Q: The target is a DUF3224 domain-containing protein from Eubacteriales, possibly just one domain of it.

Target sequence: MDGTFHVTLGTPIGPQRGTITFVDNNGSLSGTIRAMGETNDFTGSSNGNTFRISGVLNAGFLRIRYTAQGTVSGNTLRGTATTSAGVFQMSGTKTG

Starting minibinder: MSKKEIAEIIEEIIKELEKIEKELMEAEKNAGGNSKLKMKLKKAIFSTSLLIAALKNMKKALQ

Where does the binder sit?

A: Its second helix lies across target strands and loops, meeting hydrophobic I13, M36, F61, L62, A85 and F88, along with acidic E38 and exposed backbone. Every structure here is computed, and every binding outcome is inferred from those structures rather than measured.

Q: Each step mutates the template, the best binder so far. What do E21W, L51Y and A53M do? E21 grazes target I13, L51 grazes F61 and L62, and A53 rests on A85.

A: Predicted affinity decreases sharply. No reliable pose emerges, so contacts cannot identify the cause.

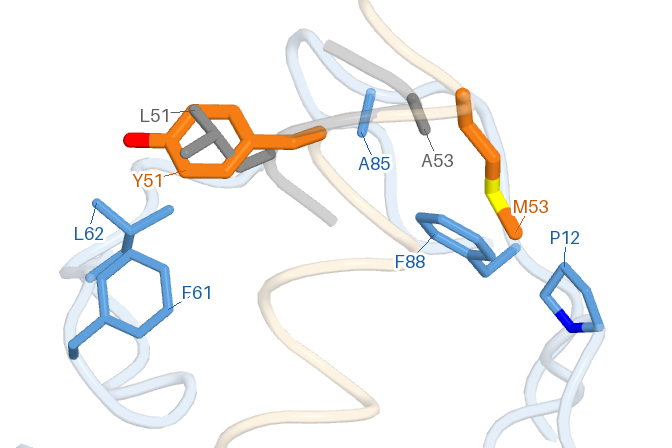
A53M and L51Y near target F61, L62 and A85, with old side chains gray, new ones orange and target residues blue. Only one of the repeated predictions is pictured each time, with dashes for its possible hydrogen bonds; the text goes by what most predictions agree on, which may be fewer bonds.

Q: What about E21Q, I45K and S47N? E21 and I45 brush target I13, while S47 hydrogen-bonds to the target backbone from A59 to L62.

A: Computed binding goes down steeply, and the binder's placement becomes uncertain. Asparagine may crowd that loop, or lysine may suit hydrophobic I13 poorly.

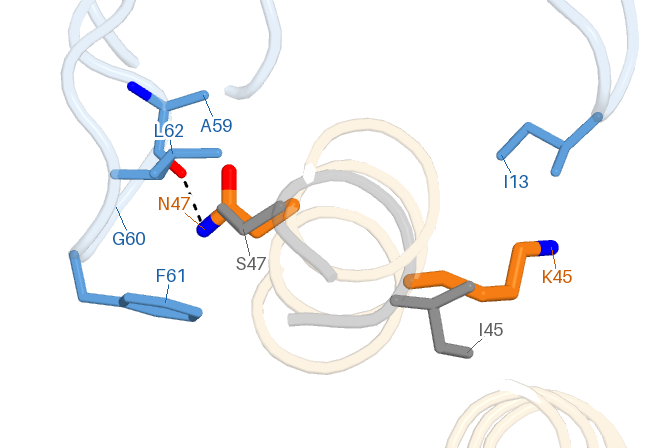
S47N and I45K beside target I13 and A59 to L62.

Q: And K42W, L50M and L51M? K42 skims target M36, L50 nestles against L62, A85 and F88, and L51 grazes F61 and L62.

A: There is a large decrease in predicted affinity. W42 reaches target I13, M50 trades L62 for I64, and M51 presses on F61 and L62. Binder S47 loses its bonds to G60 and L62, so the new packing may displace the helix.

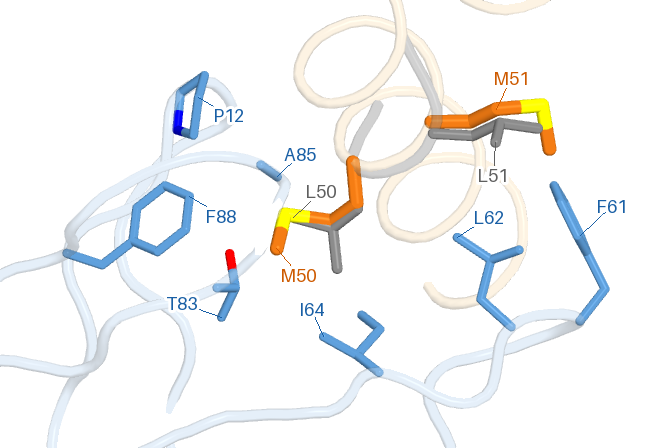
L50M and L51M among target F61, L62, I64 and F88.

Q: How do K43Y, F46I and A54V fare? K43 forms a salt bridge with target E38, F46 covers T11, I13, Q16, M36 and A59, and A54 meets S84 and A85.

A: Computed binding goes down. Y43 bonds to the target's G37 backbone, but the salt bridge disappears. I46 misses T11 and A59, V54 keeps alanine's partners, and binder S47 again loses backbone bonds. Any of these losses could contribute.

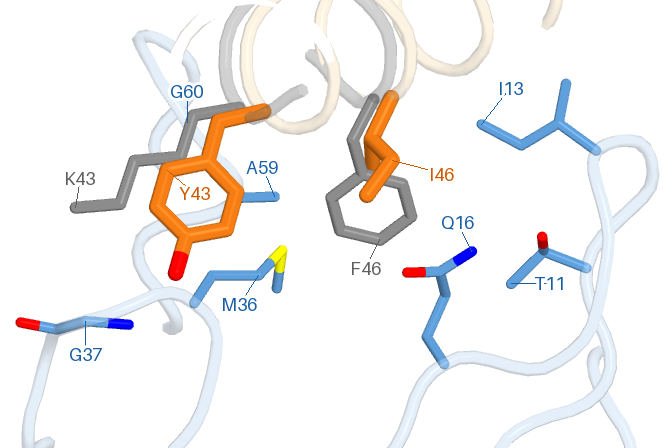
F46I and K43Y with target I13, M36, G37 and A59.

Q: What follows from S47H, T48M and A53F? S47 bonds to the target backbone around G60, T48 brushes F61, and A53 touches A85.

A: Predicted affinity decreases greatly, with no dependable pose. All three side chains grow, and histidine may be too large to sit so near the target backbone.

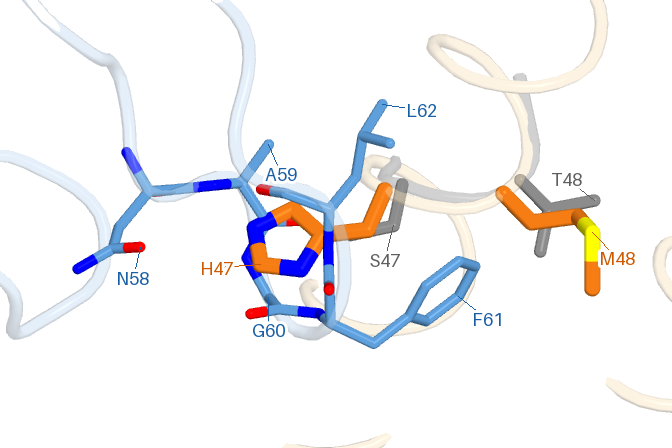
S47H and T48M, overlaid on the template's pose, beside target N58 to L62.

Q: What about F46L, S47G and A54K? F46 covers the target patch around I13, S47 bonds around G60, and A54 meets S84 and A85.

A: Predicted affinity increases, and all three mutations enter the template. L46 keeps the patch except Q16, K54 keeps the same partners, and G47 gives up serine's hydrogen bonds. Binder M39 and L51 now settle against target M36 and F61 respectively, while L50 trades L62 for P12. Smaller side chains may let the helix seat better, though no mutation is isolated.

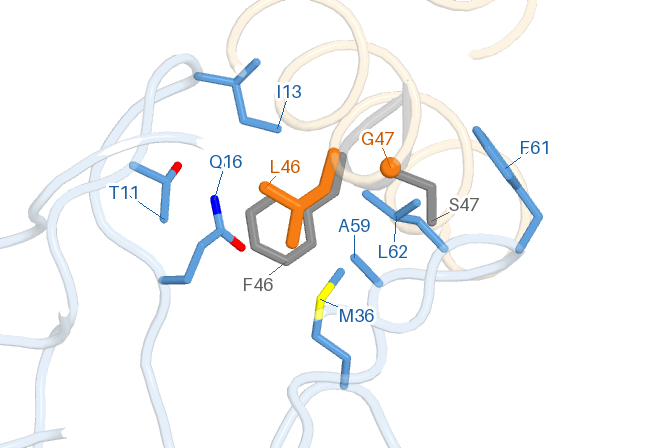
F46L and S47G with target T11, I13, M36 and F61.

Q: And K42Y, L50R and L51I? K42 skims target M36, L50 contacts P12, A85 and F88, and L51 leans on F61.

A: Computed binding goes far down, leaving no trustworthy pose. Placing charged arginine in a hydrophobic patch is a plausible cause.

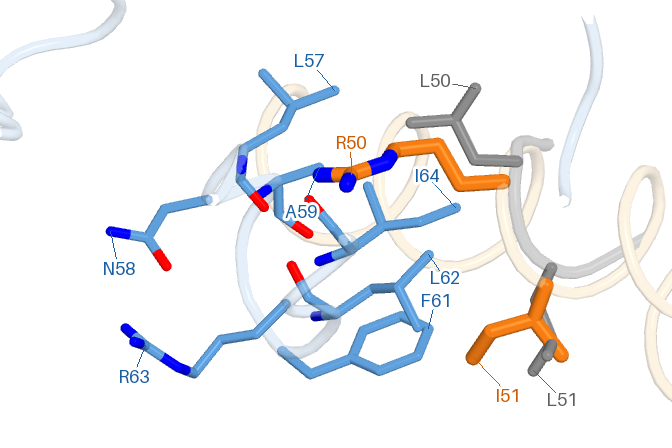
L50R and L51I, overlaid on the template's pose, near target F61, L62 and I64.

Q: How about G47M, L50S and L51N? G47 lightly touches target A59, F61 and L62, and the leucines cover P12, A85, F88 and F61.

A: Predicted affinity decreases sharply, and the pose is unresolved. Methionine probably crowds the loop, while the polar replacements remove hydrophobic surface.

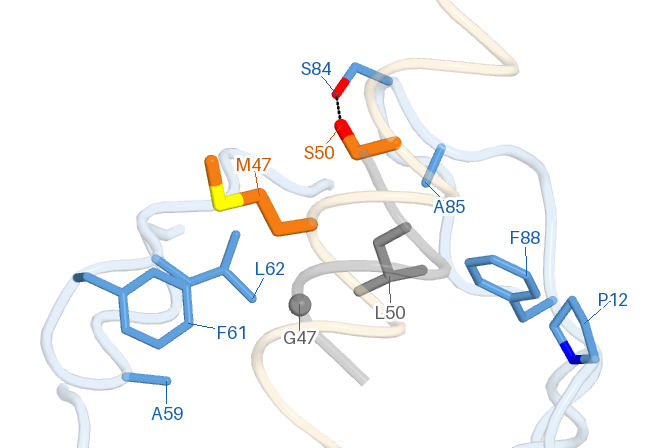
L50S and G47M near target A59, F61, A85 and F88.

Q: What do A44N, K54A and N57R do? A44 grazes target F61, K54 lies against S84 and A85, and N57 bonds to the S84 backbone.

A: Computed binding goes up, making this the template. N44 meets target G60 and bonds to the F61 backbone. R57 keeps the S84 bond and adds A85 and G86, while A54 retains A85. Binder L50 regains L62, though K43 loses G60 and its bond to M36. Extra anchoring on two target loops may explain the joint gain.

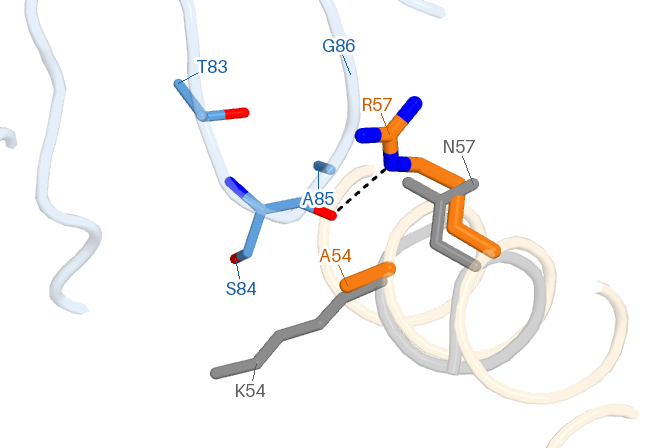
N57R and K54A beside target T83 to G86.

Q: And I45N, L51Y and R57Y? I45 now rests on target I13, L51 on F61, and R57 along S84 to G86.

A: The result is a large decrease in predicted affinity. Y51 still meets F61, but N45 only grazes I13 and Y57 only grazes S84. Loosening two separate contacts probably matters.

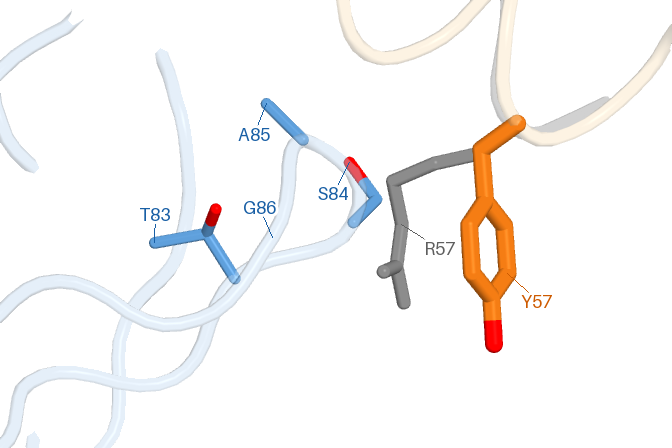
R57Y beside target T83 to G86.

Q: What about A7V, K38R and K42R? Binder A7 and K38 have no lasting target contact, and K42 skims M36.

A: Computed binding is essentially unchanged, so the template stays. The contacts are also much the same, as expected for mild changes outside the interface core.

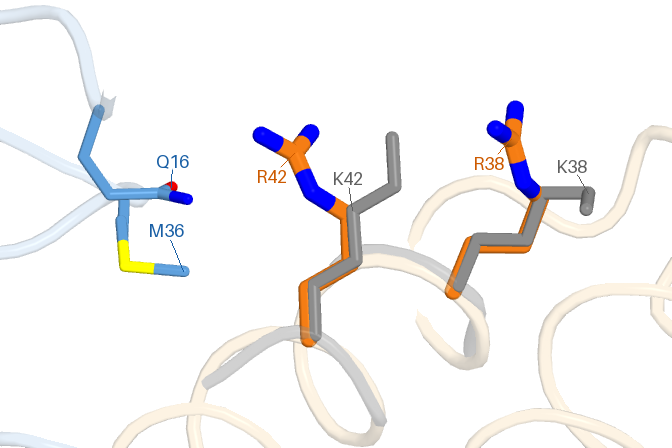
K42R and K38R with target Q16 and M36.

Q: How do E21K, T48A and R57I fare? E21 brushes target I13, T48 brushes F61, and R57 spans S84 to G86.

A: Predicted affinity holds about level, and the template is kept. K21 leaves the target, A48 settles on F61, and I57 keeps only A85. Binder K42 and N44 gain packing as I45 loses it, so gains may offset losses.

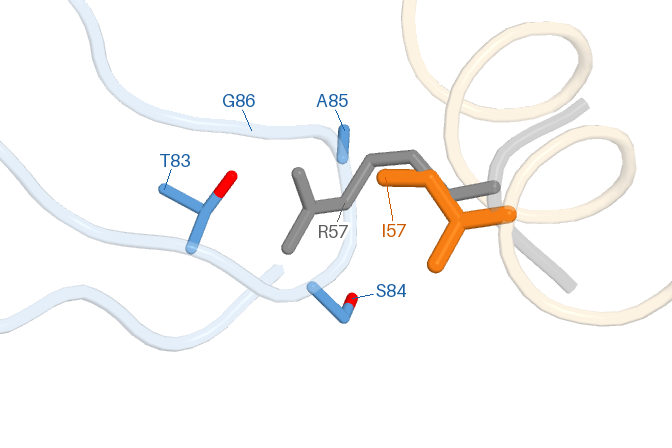
R57I near target S84, A85 and G86.

Q: And M39Q, A53E and A54T? M39 lies on target M36, and both alanines on A85.

A: Computed binding hardly moves, and none is carried forward. Q39 keeps M36, E53 adds P12, and T54 hydrogen-bonds to S84 and the A85 backbone. These added contacts do not explain the flat result.

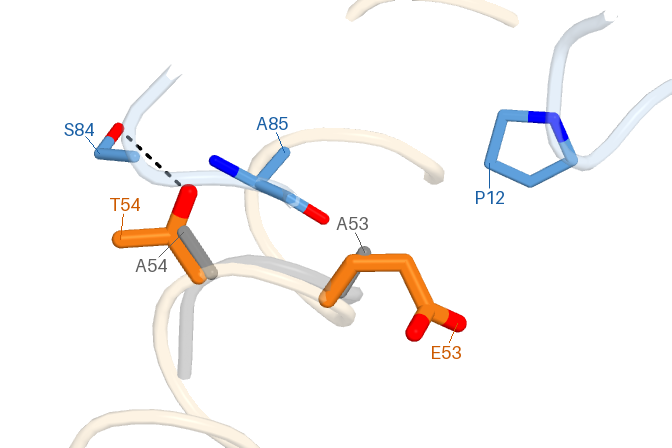
A54T and A53E with target P12, S84 and A85.

Q: What if M39Q comes with L50Y and L51A? M39 touches target M36, L50 sits among P12, L62, A85 and F88, and L51 meets F61.

A: Predicted affinity decreases greatly, without a credible pose. M39Q was tolerated in the previous step, which points toward the leucines: tyrosine may be too bulky and alanine too short.

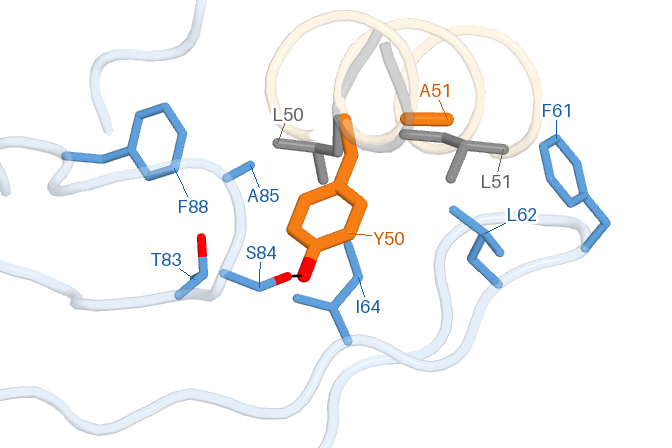
L50Y and L51A among target F61, L62, A85 and F88.

Q: What about K42M, K43M and A53G? K42 skims target M36, K43 pairs with E38, and A53 rests on A85.

A: Computed binding goes down. M42 and G53 make only glancing contacts. M43 packs broadly and gains a backbone bond to target G60, but cannot form the salt bridge. That loss, or glycine loosening the helix, could be responsible.

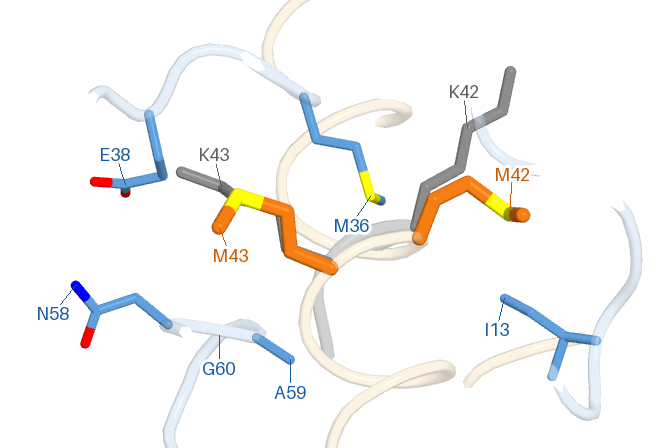
K43M and K42M near target I13, M36, E38 and G60.

Q: And N44A, I45T and R57Y? N44 bonds to the target's F61 backbone, I45 meets I13, and R57 spans S84 to G86.

A: Predicted affinity decreases steeply. T45 keeps I13, but A44 merely brushes F61 and Y57 retains only G86. Losing both loop anchors probably outweighs binder K43's regained bond to M36.

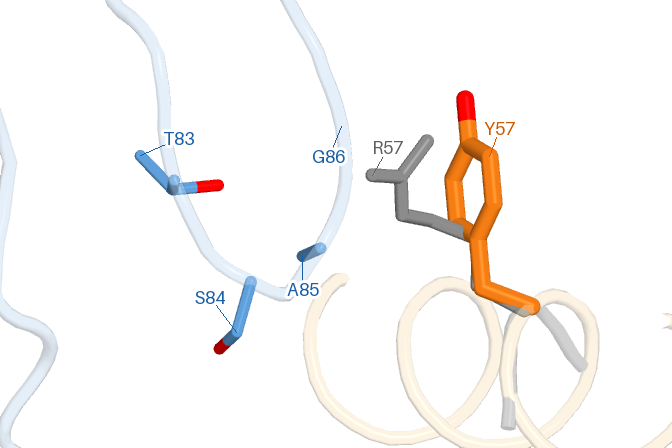
R57Y with target S84, A85 and G86.

Q: Which design is best overall?

A: The template carrying A44N, F46L, S47G and N57R, with position 54 back to alanine. Its predicted affinity is far above the start's, and its interface is modelled with confidence.

Final sequence: MSKKEIAEIIEEIIKELEKIEKELMEAEKNAGGNSKLKMKLKKNILGTSLLIAALKRMKKALQ

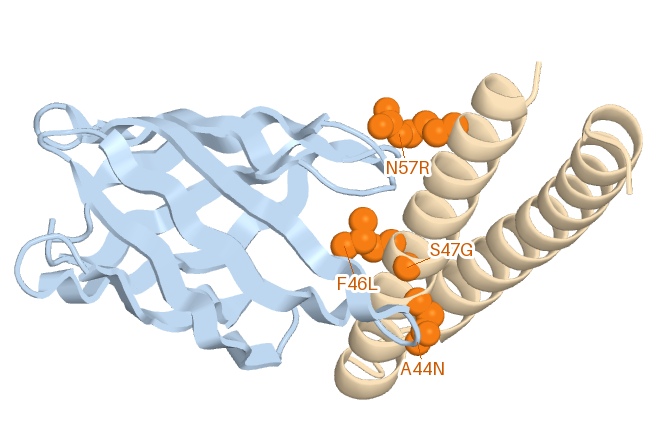
The final complex, with the target pale blue, the binder pale orange and side chains that differ from the start as orange spheres.

Q: What does this target want from a binder?

A: The predictions favor a helix with a hydrophobic middle: I45 and L46 around target I13, L50 among P12, L62, A85 and F88, and L51 on F61, with tiny glycine at 47. On either side they favor polar anchors: K43 paired with target E38, and N44 and R57 bonded to loop backbone. Binder positions 39, 53 and 54 accept some variety, and 57 tolerates isoleucine in one combination.

They disfavor anything larger than serine at 47, replacing the leucines at 50 and 51, removing the charge at 43, polar residues at 45 and tyrosine at 57. Because the mutations always come in groups, each preference remains an inference.